Side-chain substitutions in a nanobody modelled against a CATRA-associated small protein

The target was the CATRA-Associated Small Protein domain-containing protein from Pseudonocardiaceae: MLEREARNDALDVLDDLLGWELPSDRWPEVSARLTALAAAVRANDSAGVTAATVQLELISPLMGPGMGKEPTVPPTDAVREQQAEIVDSLRDKPDDDHPRTG

The starting binder was a nanobody of 125 residues: QVQLVESGGGLVQTGGSLRLSCAASGRTDSIKSMGWFRQAPGKEREFVSSILLPGDITFYANSVKGRFTISRDNAKNTVYLQMNSLKAEDTAVYYCAAGLRIRAGAPPEELYNYWGQGTQVTVSS

The site was mostly helical. One stretch of the target presented the acidic side chains of Glu5, Asp9, Asp12 and Asp16. Another presented the largely nonpolar surfaces of Thr50, Thr53, Val54, Leu58, Leu62 and Met63, with the acidic Glu57 among them. The nanobody, numbered here sequentially along its chain, met this site with all three of its binding loops, CDR1, CDR2 and CDR3.

All structures were computed, and each change in binding reflects how a predictive model rated the variant's interface, with nothing measured. Every substitution was made in the nanobody and compared with the working design, meaning the best sequence so far.

Trial 1 introduced p.Pro54Asn in CDR2, where the proline had rested against the target's Thr50. The substitution was predicted to be deleterious. Asparagine only grazed Asp9 and Thr50, and the binder's Ile102 lost its packing against Val54. A polar amide was probably a poor replacement for a hydrocarbon ring beside this nonpolar surface.

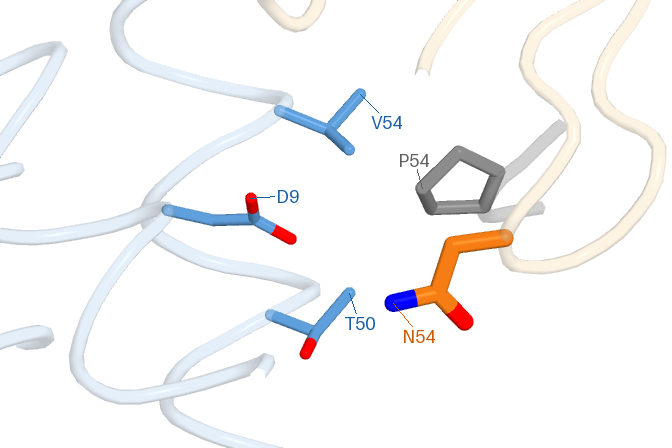
The p.Pro54Asn site is shown with the old side chain in gray, the new one in orange, and the target's Asp9, Thr50 and Val54 in blue. Dashes in these pictures mark polar contacts in a single prediction; the text goes by what most predictions agree on, which may be fewer bonds.

Trial 2 made p.Ile102Val in CDR3. The isoleucine had spanned both stretches of the site, packing against the target's Asp9, Thr53, Val54 and Glu57. The result was computed to be strongly unfavorable, and the model could no longer place the nanobody with confidence. Valine is just one carbon smaller, which suggested that the full reach of isoleucine mattered.

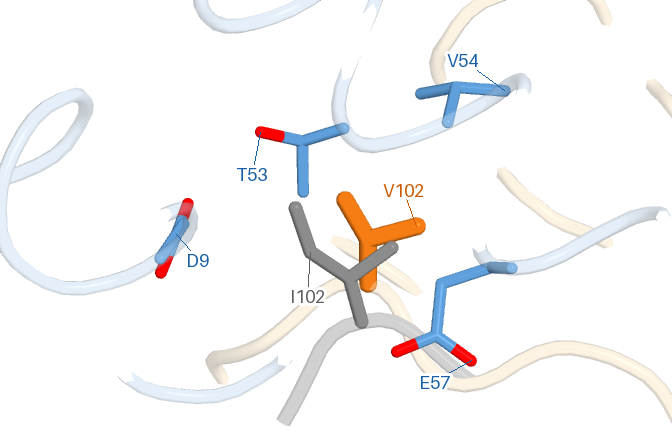
The p.Ile102Val substitution appears with target residues Asp9, Thr53, Val54 and Glu57.

In trial 3, p.Phe59Leu replaced a CDR2 ring that lay against the target's Leu58. This was predicted to be highly deleterious, with no reliable pose. Leucine is also hydrophobic, so the missing feature was probably the size and flat shape of the ring.

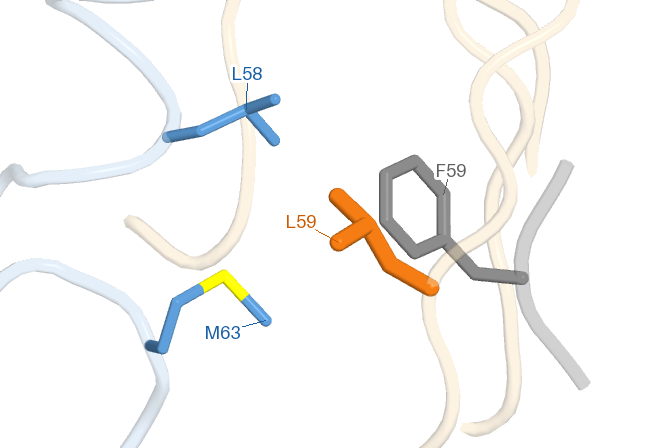
Target residues Leu58 and Met63 are drawn beside p.Phe59Leu.

Trial 4 tested p.Arg101Tyr in CDR3, where arginine had packed against the target's Asp12 and formed a salt bridge with Asp16. A large unfavorable change was computed, and the binding mode became uncertain. Tyrosine can donate a hydrogen bond, but it lacks the positive charge that these aspartates appeared to call for.

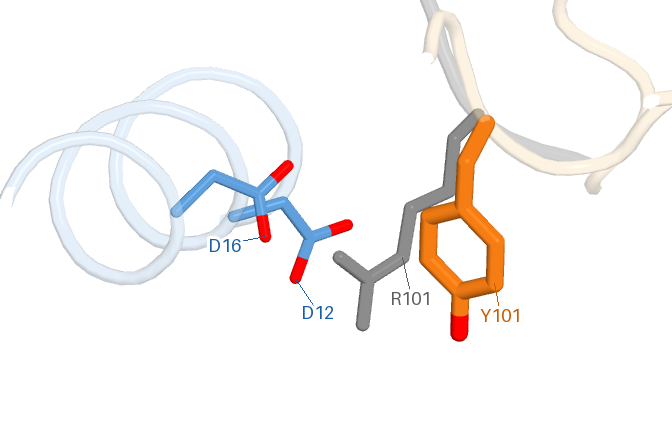
The p.Arg101Tyr variant is overlaid on the earlier pose, with the target's Asp12 and Asp16.

Trial 5 introduced p.Ala106Phe at a CDR3 position that had made no lasting contact with the target. It was predicted to be beneficial. Phenylalanine packed against the target's Met63 and Pro65, and its backbone formed a hydrogen bond with the backbone of Leu62. The binder's Lys32 and Pro54 lost their packing against Asp9 and Thr50, respectively, but covering unused nonpolar surface apparently outweighed this. The variant became the working design.

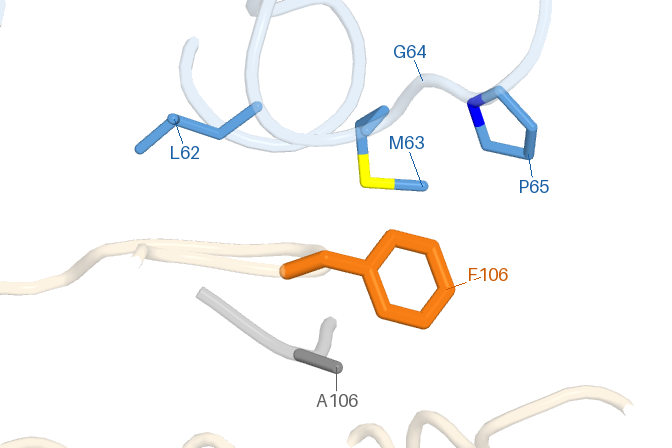
The p.Ala106Phe substitution is shown with the target's Leu62, Met63, Gly64 and Pro65.

Trial 6 moved to CDR1 with p.Lys32Asn. The lysine had formed salt bridges with the target's Glu5 and Asp9. The change was computed to be very unfavorable and yielded no dependable model of the complex. A short, neutral amide presumably could not stand in for a long, positively charged side chain between these carboxylates.

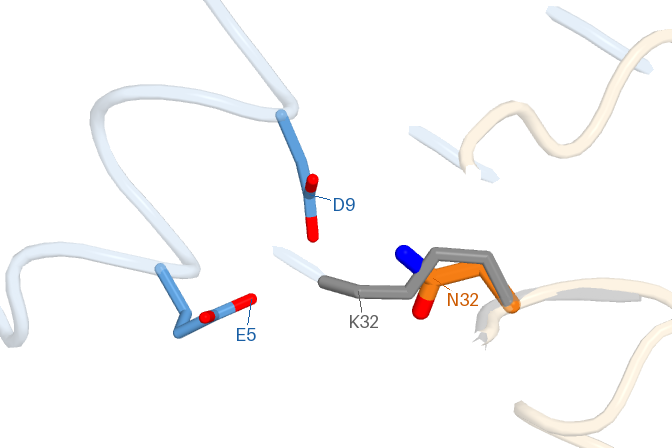
The p.Lys32Asn variant is superimposed on the earlier pose near the target's Glu5 and Asp9.

In trial 7, p.Gly105Ala added a methyl group to a CDR3 residue that only brushed the target's Leu62 and Met63. The effect was predicted to be severely deleterious. Alanine still grazed Met63, but its neighbors lost contacts: Arg101 its hydrogen bond to the Asp12 backbone, Ile102 its packing on Glu57, and Arg103 its packing on Leu62. Glycine permits backbone angles that other residues disfavor, and the loop may have depended on that freedom.

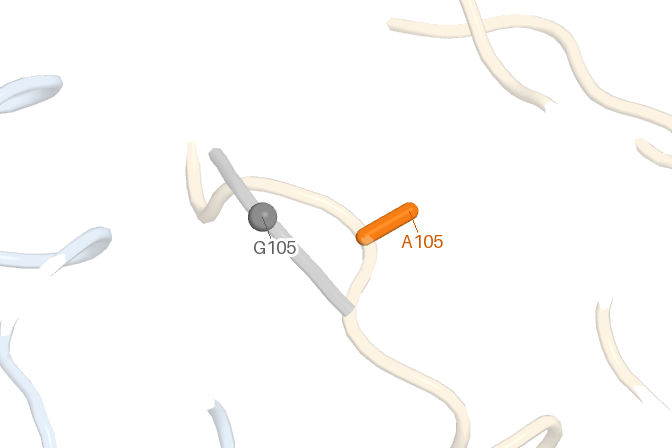
The p.Gly105Ala site is shown with the old binder overlaid on the new pose and no target residue near enough to draw.

Trial 8 made p.Leu111Val, further along CDR3, where leucine had been in light contact with the target's Leu62. This was computed to be strongly unfavorable. Valine made no steady contact, and the binder's Arg103 and Phe106 stopped packing against Leu62 and Met63, respectively. Pro54 regained the target's Thr50, while the binder's Asp29 came near the like-charged Glu5. Leucine's own contact seemed too slight to explain the result, so it may have been supporting the loop.

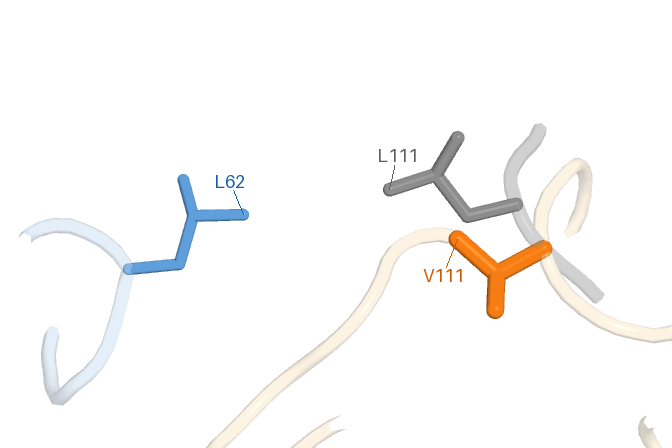
The target's Leu62 is drawn next to p.Leu111Val.

Trial 9 tested p.Lys32Gln, again replacing the lysine that paired with the target's Glu5 and Asp9. It was predicted to be highly deleterious, and the nanobody's position was left unresolved. Glutamine reaches further than asparagine yet fared similarly, pointing to charge as the likely requirement.

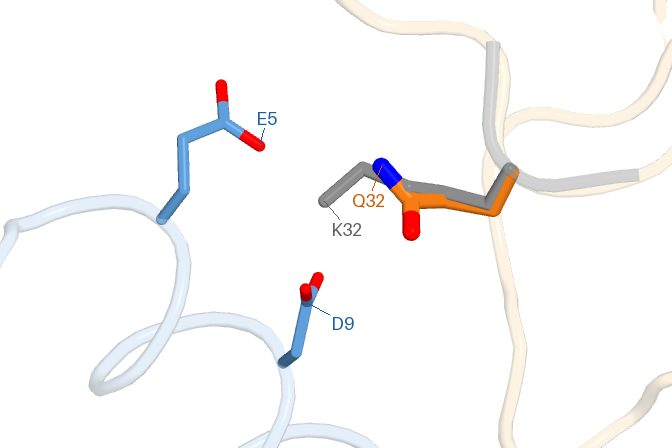
The p.Lys32Gln variant is laid over the earlier pose, with target residues Glu5 and Asp9.

Trial 10 introduced p.Ile102Leu, where isoleucine now packed against the target's Asp9, Val54 and Glu57. The computed effect was unfavorable. Leucine kept only the Asp9 contact. Since the two residues are isomers, the position of the branch probably mattered as well as the volume.

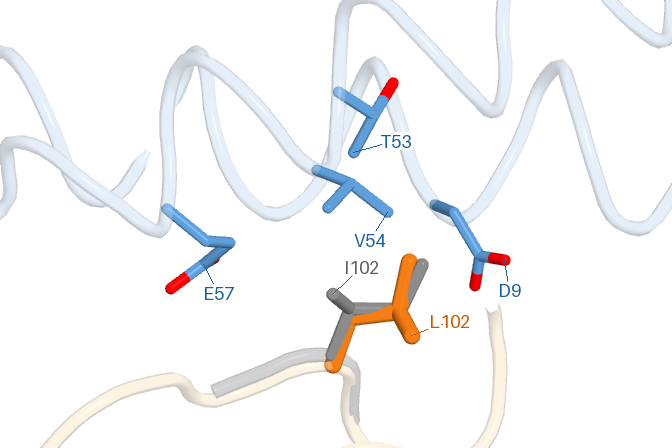
The p.Ile102Leu substitution appears among the target's Asp9, Thr53, Val54 and Glu57.

Trial 11 made p.Arg101Trp. In the working design, this arginine formed salt bridges with the target's Asp12 and Asp16, packed against Asp12 and donated a hydrogen bond to its backbone. The substitution was predicted to be severely deleterious, and no trustworthy pose emerged. As with tyrosine, aromatic bulk seemed unable to compensate for the lost charge.

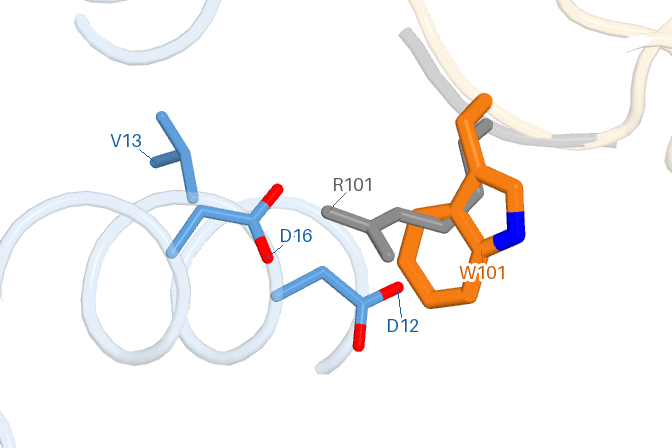
The p.Arg101Trp variant is overlaid on the earlier pose beside the target's Asp12, Val13 and Asp16.

In trial 12, p.Ala104Pro replaced a small CDR3 residue nestled against the target's Glu57 and Leu58. The outcome was computed to be very unfavorable, without a confident placement. Proline restricts the backbone and has no amide hydrogen to donate. Either property could have mattered, since this backbone had hydrogen-bonded to Glu57 in the starting design.

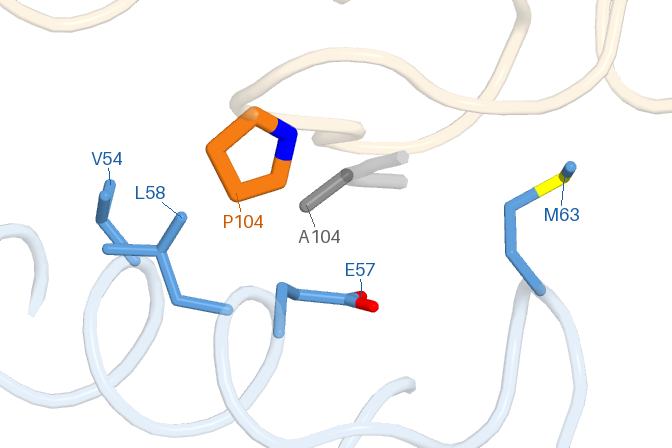
Target residues Val54, Glu57, Leu58 and Met63 are drawn with p.Ala104Pro.

Trial 13 tested p.Arg101Val, exchanging the partner of the target's Asp12 and Asp16 for a small, branched residue. A strongly deleterious effect was predicted, and the pose was again uncertain. Large and small neutral replacements had now fared alike, making lost charge a likelier explanation than crowding.

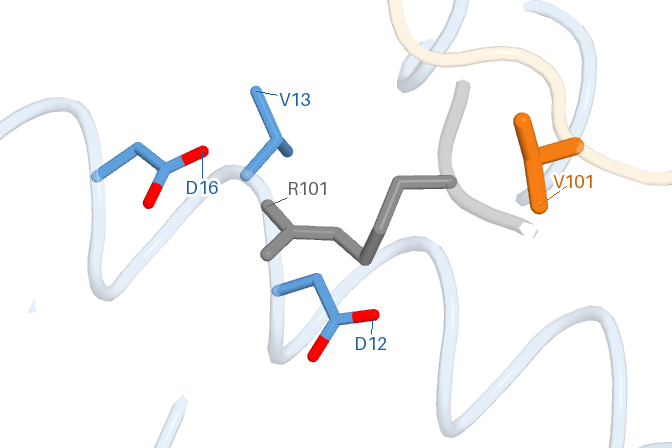
The p.Arg101Val substitution is shown with the target's Asp12, Val13 and Asp16.

Trial 14 introduced p.Ile102Ala at the residue that packed against the target's Asp9, Val54 and Glu57. This was computed to be highly unfavorable, and the model settled on no reliable arrangement. Both smaller replacements had cost more than leucine, suggesting that filling the space came first and exact shape second.

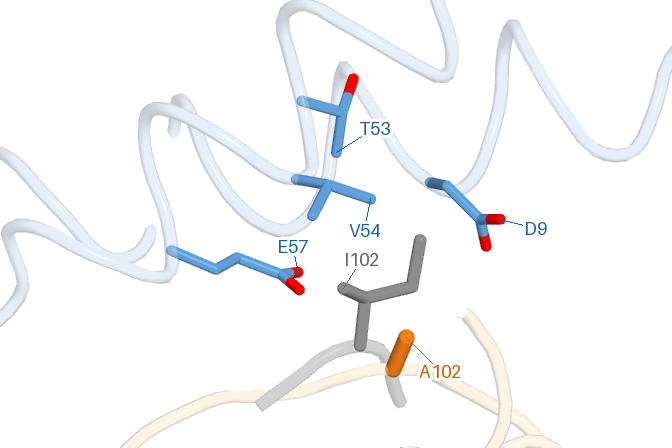
The target's Asp9, Thr53, Val54 and Glu57 are drawn around p.Ile102Ala.

Trial 15 made p.Pro54Ile, where the proline by now only skimmed the target's Thr50 and Val54. The substitution was predicted to be beneficial and joined p.Ala106Phe in the working design. Isoleucine packed against both residues. Together with the asparagine result, this suggested that the position rewarded a nonpolar side chain long enough to reach the helix.

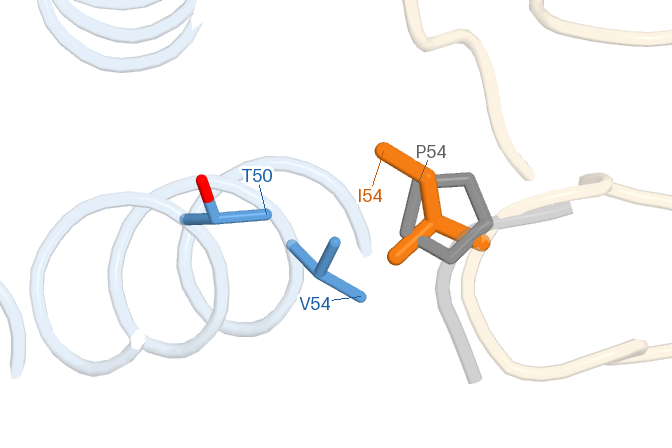
The p.Pro54Ile substitution appears beside the target's Thr50 and Val54.

In trial 16, p.Phe59Tyr added a hydroxyl group to the ring lying against the target's Leu58 and Met63. The change was computed to be strongly unfavorable. Tyrosine retained Met63 but lost Leu58. The hydroxyl may have been hard to accommodate on this greasy surface, so the position appeared to need a ring that was also wholly nonpolar.

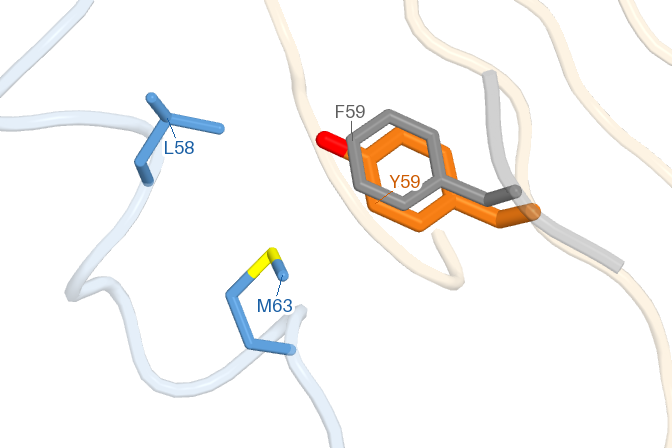
Target residues Leu58 and Met63 are shown with p.Phe59Tyr.

Trial 17 tested p.Phe106Pro. Phenylalanine had packed against the target's Met63 and made a backbone hydrogen bond with Leu62. The prediction was a large deleterious effect. Proline packed against both residues, but the hydrogen bond disappeared, and the binder's Ile54 and Pro107 lost their packing on Val54 and Leu62, respectively. Nonpolar contact alone was apparently insufficient without the large ring and a backbone able to donate that bond.

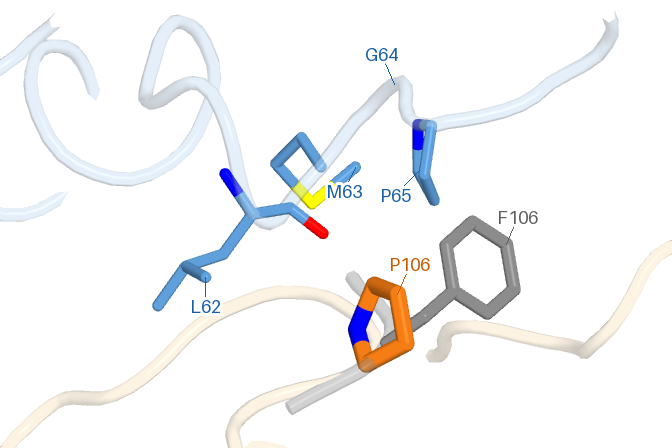
The p.Phe106Pro substitution is drawn with the target's Leu62, Met63, Gly64 and Pro65.

Trial 18 introduced p.Ile57Tyr in CDR2, where isoleucine had packed against the target's Leu58. It was computed to be favorable and was carried into the working design. Tyrosine covered both Val54 and Leu58, although the binder's Phe59 gave up its own contact with Leu58. The broader ring probably made better use of the exposed face of the helix.

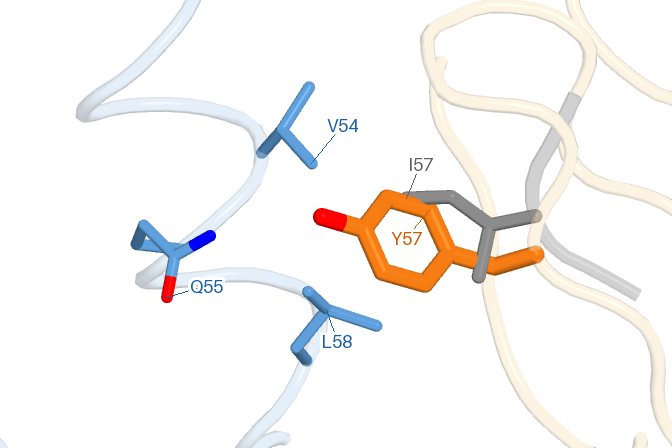
The p.Ile57Tyr substitution appears with target residues Val54, Gln55 and Leu58.

Trial 19 made p.Arg103Trp, replacing a CDR3 arginine that formed a salt bridge with the target's Asp16. This was predicted to be deleterious. Tryptophan packed against Leu62, the binder's Phe59 regained Leu58, and Arg101 gained a salt bridge with Glu57. These gains apparently did not repay the loss of this position's salt bridge, the Ala104 backbone hydrogen bond to Glu57, and the packing of Pro107 on Leu62.

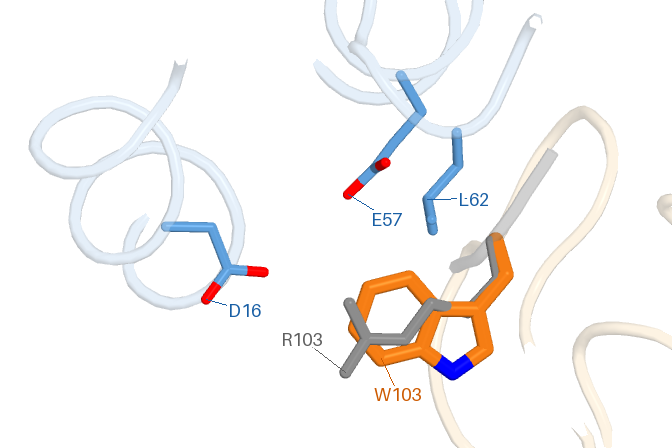
The target's Asp16, Glu57 and Leu62 are drawn with p.Arg103Trp.

The best design combined p.Pro54Ile, p.Ile57Tyr and p.Ala106Phe. It had a confidently modelled interface and was predicted to bind far better than the starting nanobody: QVQLVESGGGLVQTGGSLRLSCAASGRTDSIKSMGWFRQAPGKEREFVSSILLIGDYTFYANSVKGRFTISRDNAKNTVYLQMNSLKAEDTAVYYCAAGLRIRAGFPPEELYNYWGQGTQVTVSS

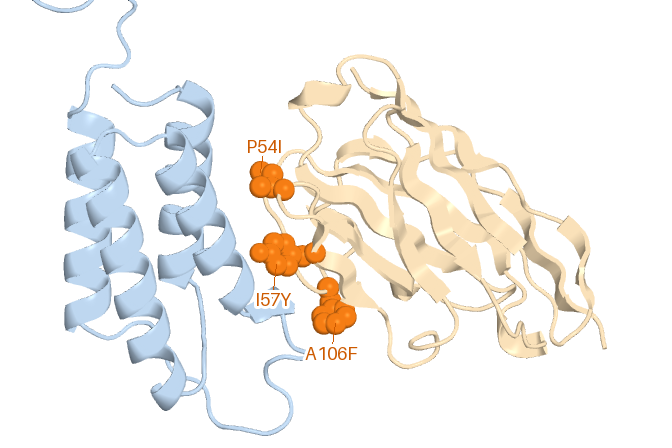
The whole final complex is shown with the target in pale blue, the binder in pale orange, and the side chains that differ from the start as orange spheres.

Overall, the predictions favored a binder that met the target's acidic stretch with positive charge: Lys32 against Glu5 and Asp9, Arg101 against Asp12 and Asp16, and Arg103 against Asp16. Between the two stretches they favored Ile102, whose size and branching both seemed to count. Across the nonpolar stretch they favored substantial hydrophobic or aromatic side chains, with Ile54 on Thr50 and Val54, Tyr57 on Val54 and Leu58, and Phe59 and Phe106 on Met63. Every predicted gain came from extending coverage of this surface.

The predictions also favored preserving the shape of CDR3, with Ala104 and Phe106 making backbone hydrogen bonds to the target's Glu57 and Leu62, glycine at position 105, and Pro107 and Leu111 against Leu62. The changes to avoid, by the same computations, were neutral replacements for the three basic residues, smaller or differently branched side chains at 102, a polar amide at 54, leucine or tyrosine at 59, proline at 104 or 106, a methyl group at 105, and a shorter side chain at 111.